# Editing a minibinder against a Thermomonosporaceae nucleotidyltransferase family protein

The target was a nucleotidyltransferase family protein from Thermomonosporaceae.

Target sequence: MAEDRVVWDELRTAGFLHALRDAHREATLVLFGGLSRAAGFKERTYGVGAFELLESHLDRVFKRDLAETVVRDDLNGSPGWRYGPYRVLLKRHEFGNVRAIRWDRDSPTKQAVARQGYVDDPQLELPLGIQRDTPGVITLVLAHSASEEPLEMELFLGRPRWNADGGTAWHWIREIDDAIGPDPRRKLVERTMPLWDDADDEDGADDVPMRLRRETRSA

Starting binder: SPTEELKSLYRQLIALVKERDAHPEEDDPELNRKIHDVIKQIADIAAENSSIVYDTVKEVLESVL

Predicted starting complex, target first:
């Protein structure tokens, strides 16, 4: 019942939610800038691109900013990241339809995750070869999607609920949006009196009116 | 350089996708795997070089398309 608030607040104060949002935004800009429909790329390519770009950007952001607290933790070959007792897997969903996901029609890994709280349920049957979830680990799903026109991004984190009965897809789900508050990964740097830093030893300042170095440091 | 790697990979991707689109009713597992591998390589470079990605990709697409 209060699980979503406890998990959310822990991940938010760790900077985990901000890292997820940054990675998704950067990945989506590359997706639509690099795999545009005007260039002839179609949904099958978009699907692969959206997933691979998000995975790679998450790996980079976690390694850069949260390397001491977040580790790669795949489940049955599906990419995953672990913070404490929480594992996060990815699910691309149809834009605007995050609540319409059918876990019973998804991969065996997602089916096992959606049954996470019912592993000892005598009515639960797992297909041969599906790894059961680990005791003491709560597996969450990062549901991601974007629209090219208009350009809009959707990002949600939640605990999937087995919904073969036609019920809700989520025990809980919350949107990762701009209201998640200040980025804790930057607060020590921004709360001290910044020294004037006009020594620029990176190439990123050659054509940008704003300081690209500042964005590189905060990201 | 990451810029030249990205340019090369995007050119490869465009060529592979055009080859697949020329046979839209066929499923070619090797071609699909090649396309996936190129997209994965692009994603890895883009994730490590985010500041150059948009302009580099835009340049390639404008020069090819």
């Amino acid at each position: 019942m209060a699980e979503d608030r406890v998990v959310w607040d822990e991940l938010r104060t760790a900077g985990f939610l901000h890292a997820l949002r940054d990675a998704h935004r950067e990945a989506t800009l590359v997706l639509f800038g690099g795999l545009s429909r005007a260039a002839g790329f179609k949904e099958r390519t978009y699907g692969v691109g959206a997933f691979e770009l998000l995975e790679s950007h998450l790996d980079r952001v976690f390694k850069r900013d949260l390397a001491e607290t977040v580790v790669r933790d795949d489940l049955n070959g599906s990419p995953g990241w672990r913070y404490g007792p929480y594992r996060v897997l990815l699910k691309r969903h149809e834009f605007g339809n995050v609540r319409a996901i059918r876990w019973d029609r998804d991969s065996p890994t997602k089916q096992a995750v959606a049954r996470q709280g019912y592993v000892d349920d005598p009515q639960l049957e797992l297909p041969l070869g599906i790894q059961r979830d680990t005791p003491g680990v709560i597996t969450l799903v990062l549901a991601h999607s974007a629209s090219e026109e208009p350009l809009e991004m959707e990002l949600f984190l939640g605990r999937p609920r087995w919904n073969a009965d036609g019920g809700t897809a989520w025990h809980w789900i919350r949107e990762i949006d701009d209201a998640i508050g200040p980025d804790p990964r930057r607060k020590l740097v921004e709360r001290t009196m910044p020294l004037w830093d006009d020594a620029d030893d990176e190439d990123g300042a050659d054509d940008v009116p704003m300081r690209l170095r500042r964005e590189t440091r905060s990201a | 350089s990451p810029t030249e790697e990205l340019k090369s990979l995007y050119r490869q991707l465009i060529a592979l996708v055009k080859e697949r689109d020329a046979h839209p009713e066929e499923d070619d597992p090797e071609l699909n795997r090649k396309i996936h591998d190129v997209i994965k390589q692009i994603a890895d470079i883009a994730a490590e070089n985010s500041s150059i990605v948009y302009d580099t990709v835009k340049e390639v697409l404008e020069s090819v398309l």

All structures and outcomes here were predicted by computation, not measured by experiment.

## Step 1: V57R

With V57R in place, predicted binding was weaker than for the template (the best design so far, here the starting binder). Binder V57, in helix 3, had rested against target G34, and the variant could not be placed confidently. Glycine leaves the backbone exposed for close packing, which probably suited a nonpolar side chain better than a long, charged one. The edit was dropped.

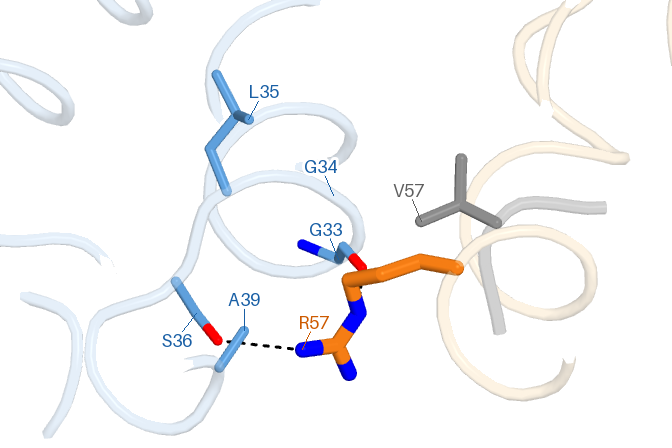
V57R near target G33, G34 and A39, with the old side chain gray, the new one orange and target residues blue. Each close-up shows one of several predicted models, with close polar atoms joined by dashes; the description keeps to bonds found in a majority of the models.

## Step 2: A47Q

The binder with A47Q was predicted to underperform the template. Binder A47, in helix 2, had nestled against target S56, H57 and R60, with its backbone hydrogen-bonded to R60. Glutamine gave no reliable pose, perhaps for lack of room, so alanine stayed.

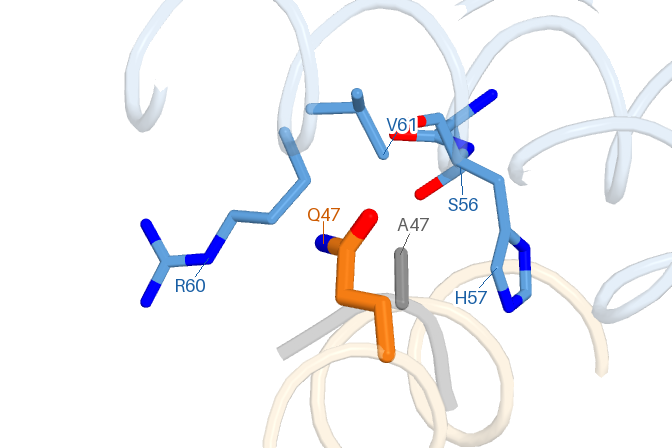
A47Q beside target S56, H57 and R60.

## Step 3: T56I

T56I, in the binder's helix 3, strengthened predicted binding and entered the template. Neither side chain made steady contact with the target. Elsewhere, binder Y10 gained a hydrogen bond to the backbone of target G34, binder K40 a salt bridge with target E52, and binder S50 a hydrogen bond to target R60. The benefit was presumably indirect: isoleucine suits a helix better than threonine and may have steadied the fold.

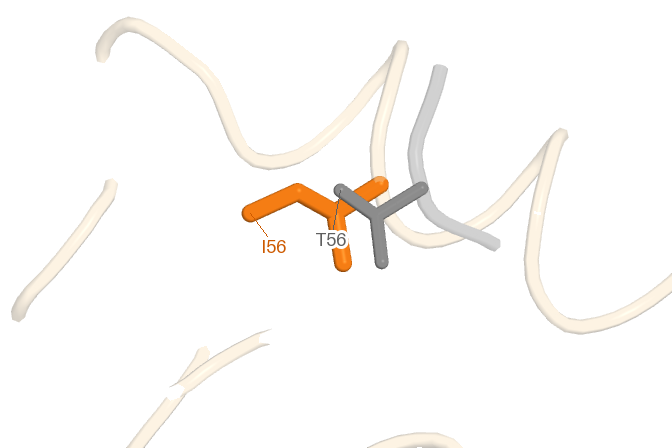
T56I, with no target residue near enough to draw.

## Step 4: E5K, D44Q and V57M

The prediction for E5K, D44Q and V57M together was favorable, and all three were kept. Binder position 5, in helix 1, had no steady target contact either way. In helix 2, binder D44 had hydrogen-bonded to target S56, which Q44 only brushed. Binder V57 had by now just grazed target G33 and G34, whereas M57 packed against target V30 and G34.

Binder L61 shifted from target G34 to A39, and the recently gained links from binder K40 and S50 disappeared. Methionine offers reach without arginine's charge, making it a plausible contributor, but no variant isolated it.

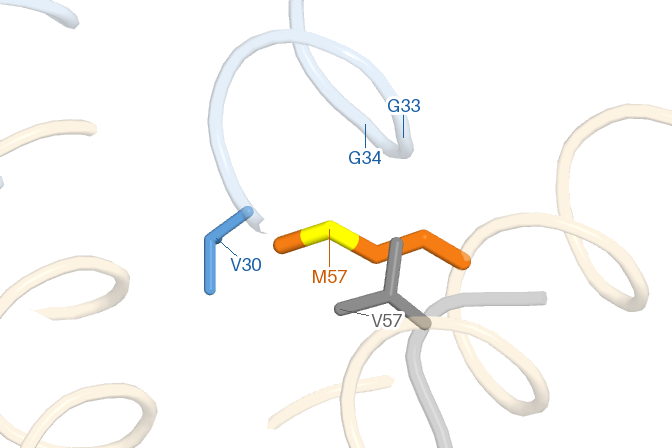
V57M with target V30, G33 and G34.

## Step 5: D27Q

With D27Q in place, modelled binding was weaker than for the template. D27, in a binder loop, had formed a salt bridge with target R44, while neutral glutamine found no lasting partner. The negative charge apparently mattered, and D27 was retained.

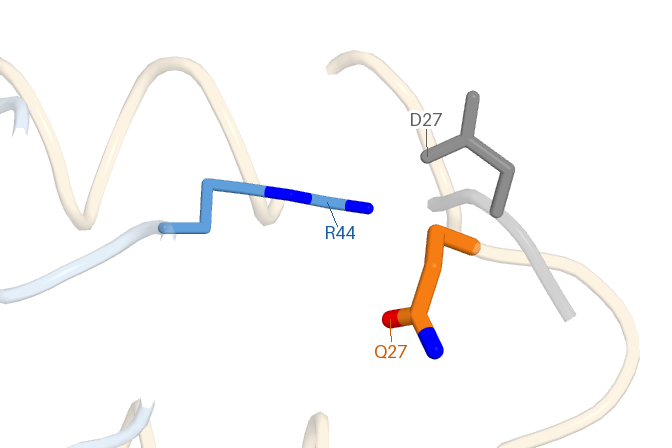
D27Q and target R44.

## Step 6: Y10N, D55Q and L61V

The binder with Y10N, D55Q and L61V fell far below the template in the prediction and was discarded. Binder Y10, in helix 1, had hydrogen-bonded to the backbone of target G34 and lain against target G34 and F41. In helix 3, binder L61 had touched target A39, while binder D55 had no steady partner on the target.

No dependable pose emerged. Shrinking two packing side chains may have left gaps, though the blame could not be assigned to any one edit.

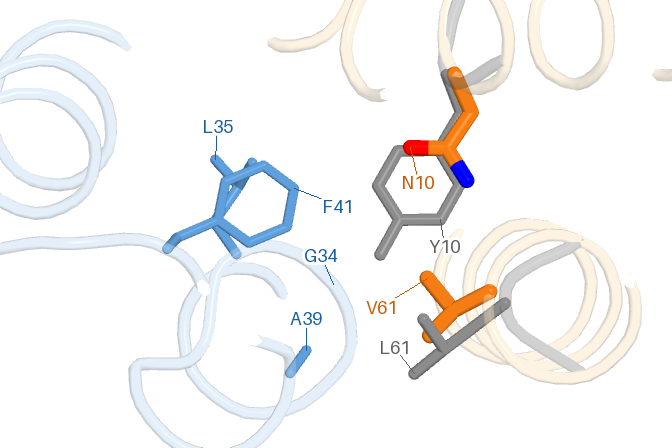
L61V and Y10N, overlaid on the earlier design's pose, with target G34, L35, A39 and F41.

## Step 7: A47Y

A47Y, in the binder's helix 2, greatly weakened predicted binding and was rejected. Alanine had fitted against target S56 and H57 while its backbone bonded to target R60. With tyrosine, the binder's placement became uncertain. As with glutamine, crowding seemed likely, and the bulkier ring came with a larger loss.

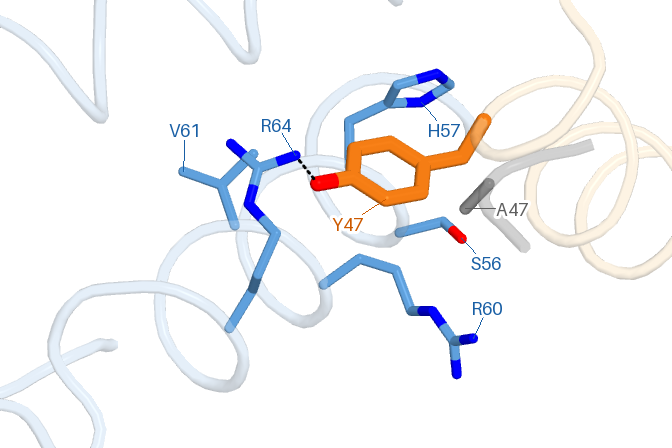
A47Y among target S56, H57, R60, V61 and R64.

## Step 8: Y10R

Y10R was computed to be strongly unfavorable, so tyrosine stayed. Binder R10 preserved both the backbone hydrogen bond and the packing at target G34, but lost tyrosine's contact with target F41. The salt bridge from binder D27 to target R44 also went, binder Y54 left target G33, and binder L61 moved from target A39 to G33.

The hydrogen bond alone was apparently not enough. Together with the variant carrying asparagine here, this suggested that the aromatic ring helped seat the binder against target F41.

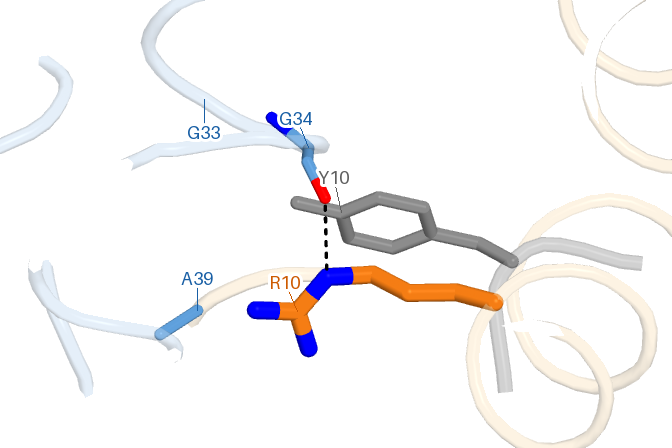
Y10R with target G33, G34 and A39, the old binder overlaid on the new pose.

## Step 9: A47D

With A47D in place, predicted binding was far weaker than for the template, and the edit was dropped. Aspartate might seem a natural partner for target R60, yet no trustworthy pose replaced alanine's fit against target S56 and H57. A carboxylate is costly to strip of water, and this snug site probably tolerated neither the charge nor the added size.

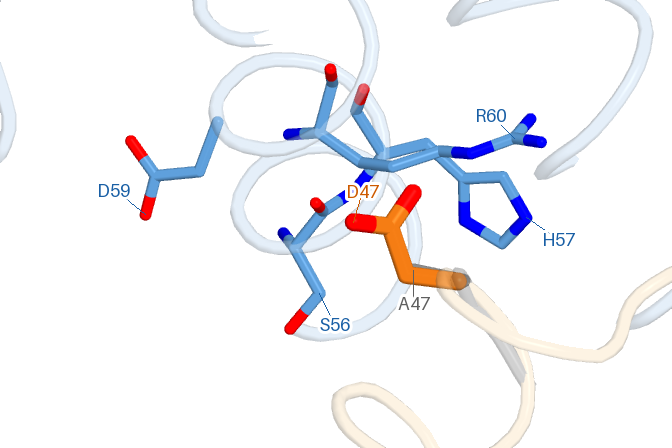
A47D, overlaid on the earlier design's pose, with target S56, H57, D59 and R60.

## Step 10: S50Y

The binder with S50Y was predicted to trail the template by a wide margin. S50, in a binder loop, had only skimmed target E26, whereas tyrosine packed against target E26 and R191. The added contact did not explain the loss. Serine was retained.

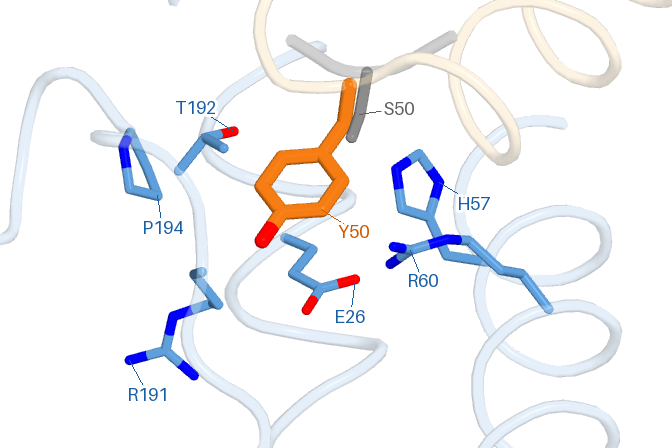
S50Y near target E26, H57, R60 and R191.

## Step 11: P2M

P2M, at the start of the binder's helix 1, strengthened modelled binding and joined the template. Neither residue engaged the target steadily, so the contacts offered no explanation. Replacing proline may have altered how the helix began.

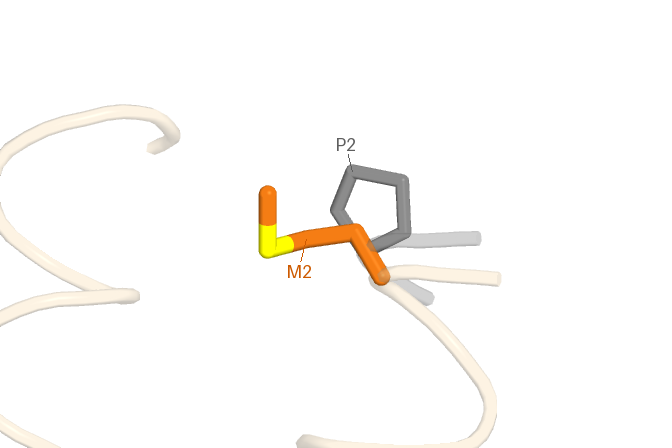
P2M, with no target residue within drawing range.

## Step 12: L13K

The prediction for L13K was strongly unfavorable. Binder L13, in helix 1, had leaned on target F41, and the lysine variant had no convincing placement. An ammonium group was probably a poor substitute for leucine in a hydrophobic contact. The template was unchanged.

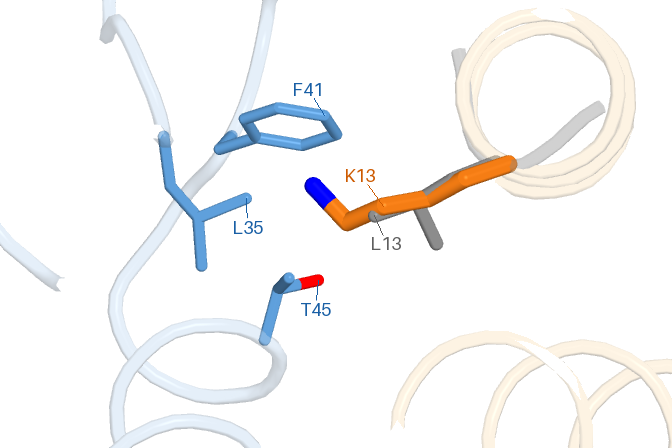
L13K, overlaid on the earlier design's pose, with target L35, F41 and T45.

## Step 13: M2P, H36R and A47S

With M2P, H36R and A47S in place, predicted binding was far weaker than for the template, and none was kept. M2P undid the earlier gain at a position still without steady target contact. In helix 2, binder H36 had packed against target V48 and E52 and hydrogen-bonded to E52, but R36 kept only the V48 contact.

Binder S47 touched target S56, H57 and R60, and a hydrogen bond to the S56 backbone replaced alanine's backbone bond to R60. Even serine may have disturbed this close fit, but the three effects could not be separated.

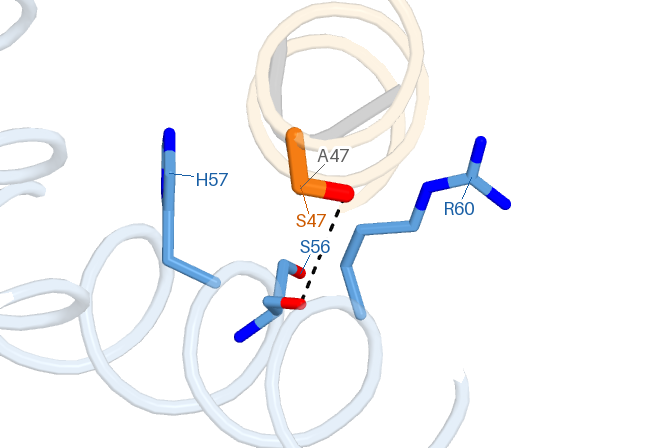
A47S against target S56, H57 and R60.

## Step 14: L13E

The binder with L13E did far worse than the template in the prediction and was set aside. Where leucine had packed against target F41, glutamate left the pose unresolved. Both charges had now fared badly here, pointing to a need for a nonpolar side chain.

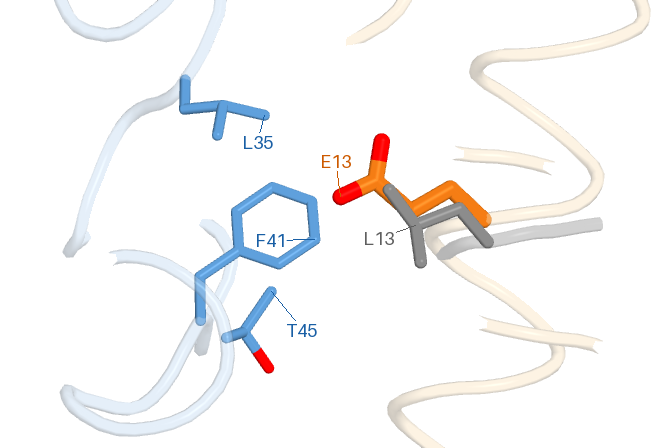
L13E with target L35, F41 and T45.

## Step 15: Y54I

Y54I, in the binder's helix 3, greatly strengthened predicted binding and was carried forward. Tyrosine had contacted target G33, while isoleucine reached target L29 and V30 as well. Binder E48 also gained a salt bridge with target R60. The compact, branched side chain probably meshed better with this aliphatic stretch of target helix, and may have let binder helix 2 settle too.

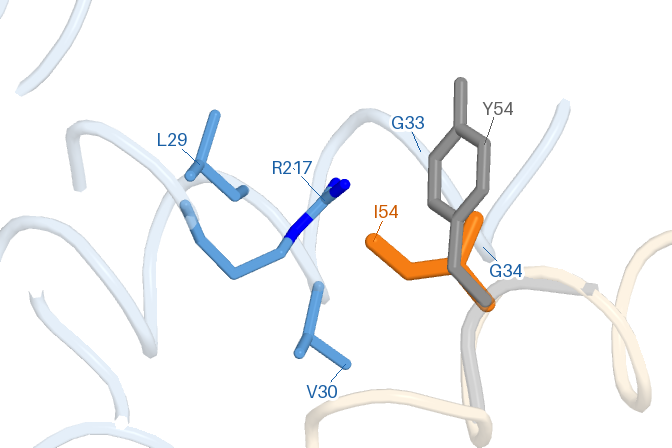
Y54I with target L29, V30, G33 and G34.

## Step 16: R20D

R20D had essentially no predicted effect and was not adopted. Binder R20, in helix 1, had hydrogen-bonded to target T45 and lain against target R44 despite their like charges. Aspartate exchanged those contacts for a salt bridge with R44. Binder D21 also paired with target K42, and binder K58 and L65 picked up target G33 and A39, respectively. Better charge matching may have merely offset the lost packing and hydrogen bond.

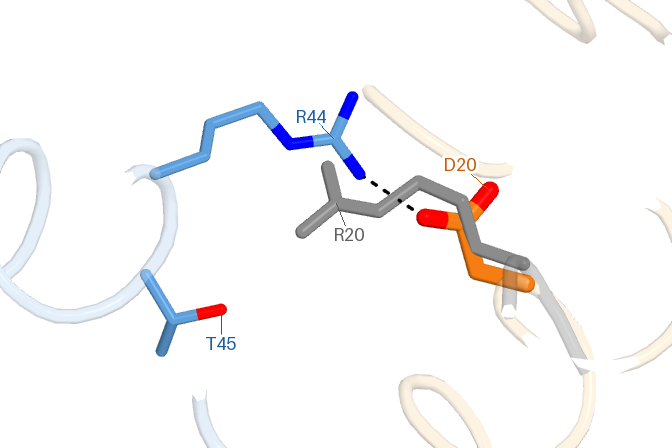
R20D beside target R44 and T45.

## Step 17: R20H, N32Y and Q44N

With R20H, N32Y and Q44N in place, computed binding was weaker than for the template, so all three were dropped. Binder H20 lost the bond to target T45 and scarcely reached target R44. In helix 2, binder N32 had hydrogen-bonded to target R44, whereas Y32 packed against target R44 and V48. Binder N44 formed a hydrogen bond with target S56, which glutamine had only brushed.

Binder D21 and L61 gained contact with target K42 and A39, but binder Y10, I14 and I54 lost their packing against target L35, F41 and G33, respectively. Those losses may have outweighed the gains, though no single edit could be blamed.

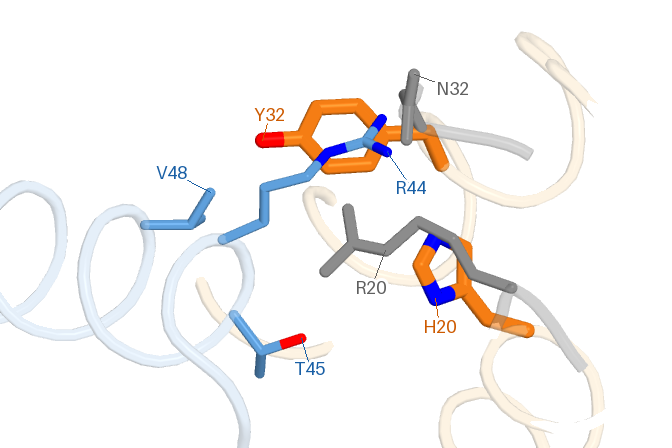
R20H and N32Y with target R44, T45 and V48.

## Step 18: H36R

The binder with H36R roughly matched the template in predicted binding, and histidine stayed. Arginine maintained the contact with target V48 and replaced histidine's packing and hydrogen bond at target E52 with a salt bridge, apparently an even trade. This made M2P, A47S or the combination likelier causes of the loss in step 13, although the template had since changed.

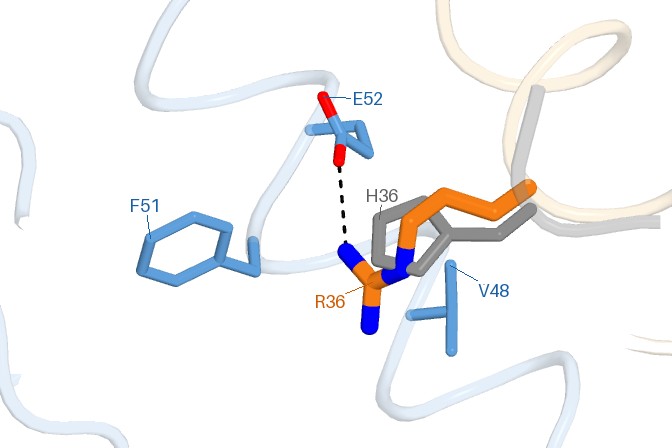
H36R with target V48, F51 and E52.

## The final design and what the target wants

The best design was the template from step 15, carrying P2M, E5K, D44Q, Y54I, T56I and V57M. It was predicted to bind far better than the starting binder, with a confidently modelled interface.

Final binder: SMTEKLKSLYRQLIALVKERDAHPEEDDPELNRKIHDVIKQIAQIAAENSSIVIDIMKEVLESVL

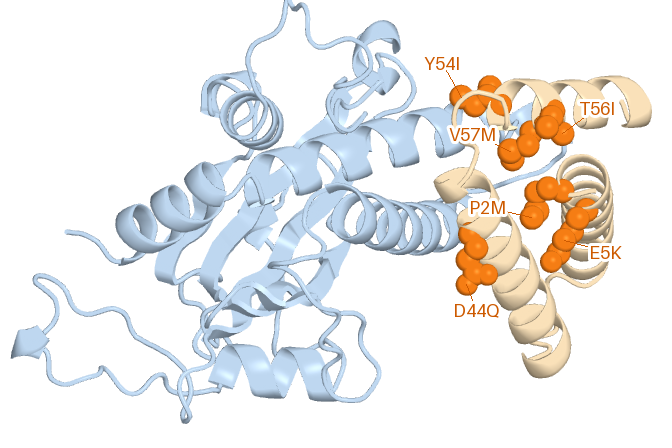
The final complex, with the target pale blue, the binder pale orange and side chains that differ from the start as orange spheres.

The predictions favored well-fitted nonpolar packing in two places. Around target F41, that meant binder Y10, L13, I14 and V17, with an aromatic ring at 10 that also hydrogen-bonded to the backbone of target G34. Along target L29, V30, G33 and G34, it meant isoleucine at binder position 54, the largest single-edit gain, and a nonpolar residue at 57.

On binder helix 2, I39, A43 and A46 supplied further packing but were never varied, and A47 was preferred over every replacement tried against target S56 and H57. The favored polar contacts joined binder D27 and N32 to target R44, binder H36 to target E52, and binder E48 to target R60. Binder position 36 also accepted arginine, and position 20 took either arginine or aspartate. Binder M2 and I56 helped without steady target contact.

The predictions argued against charge at binder position 13, arginine at 10 or 57, bulk or charge at 47, tyrosine at 50, and loss of the acid at 27.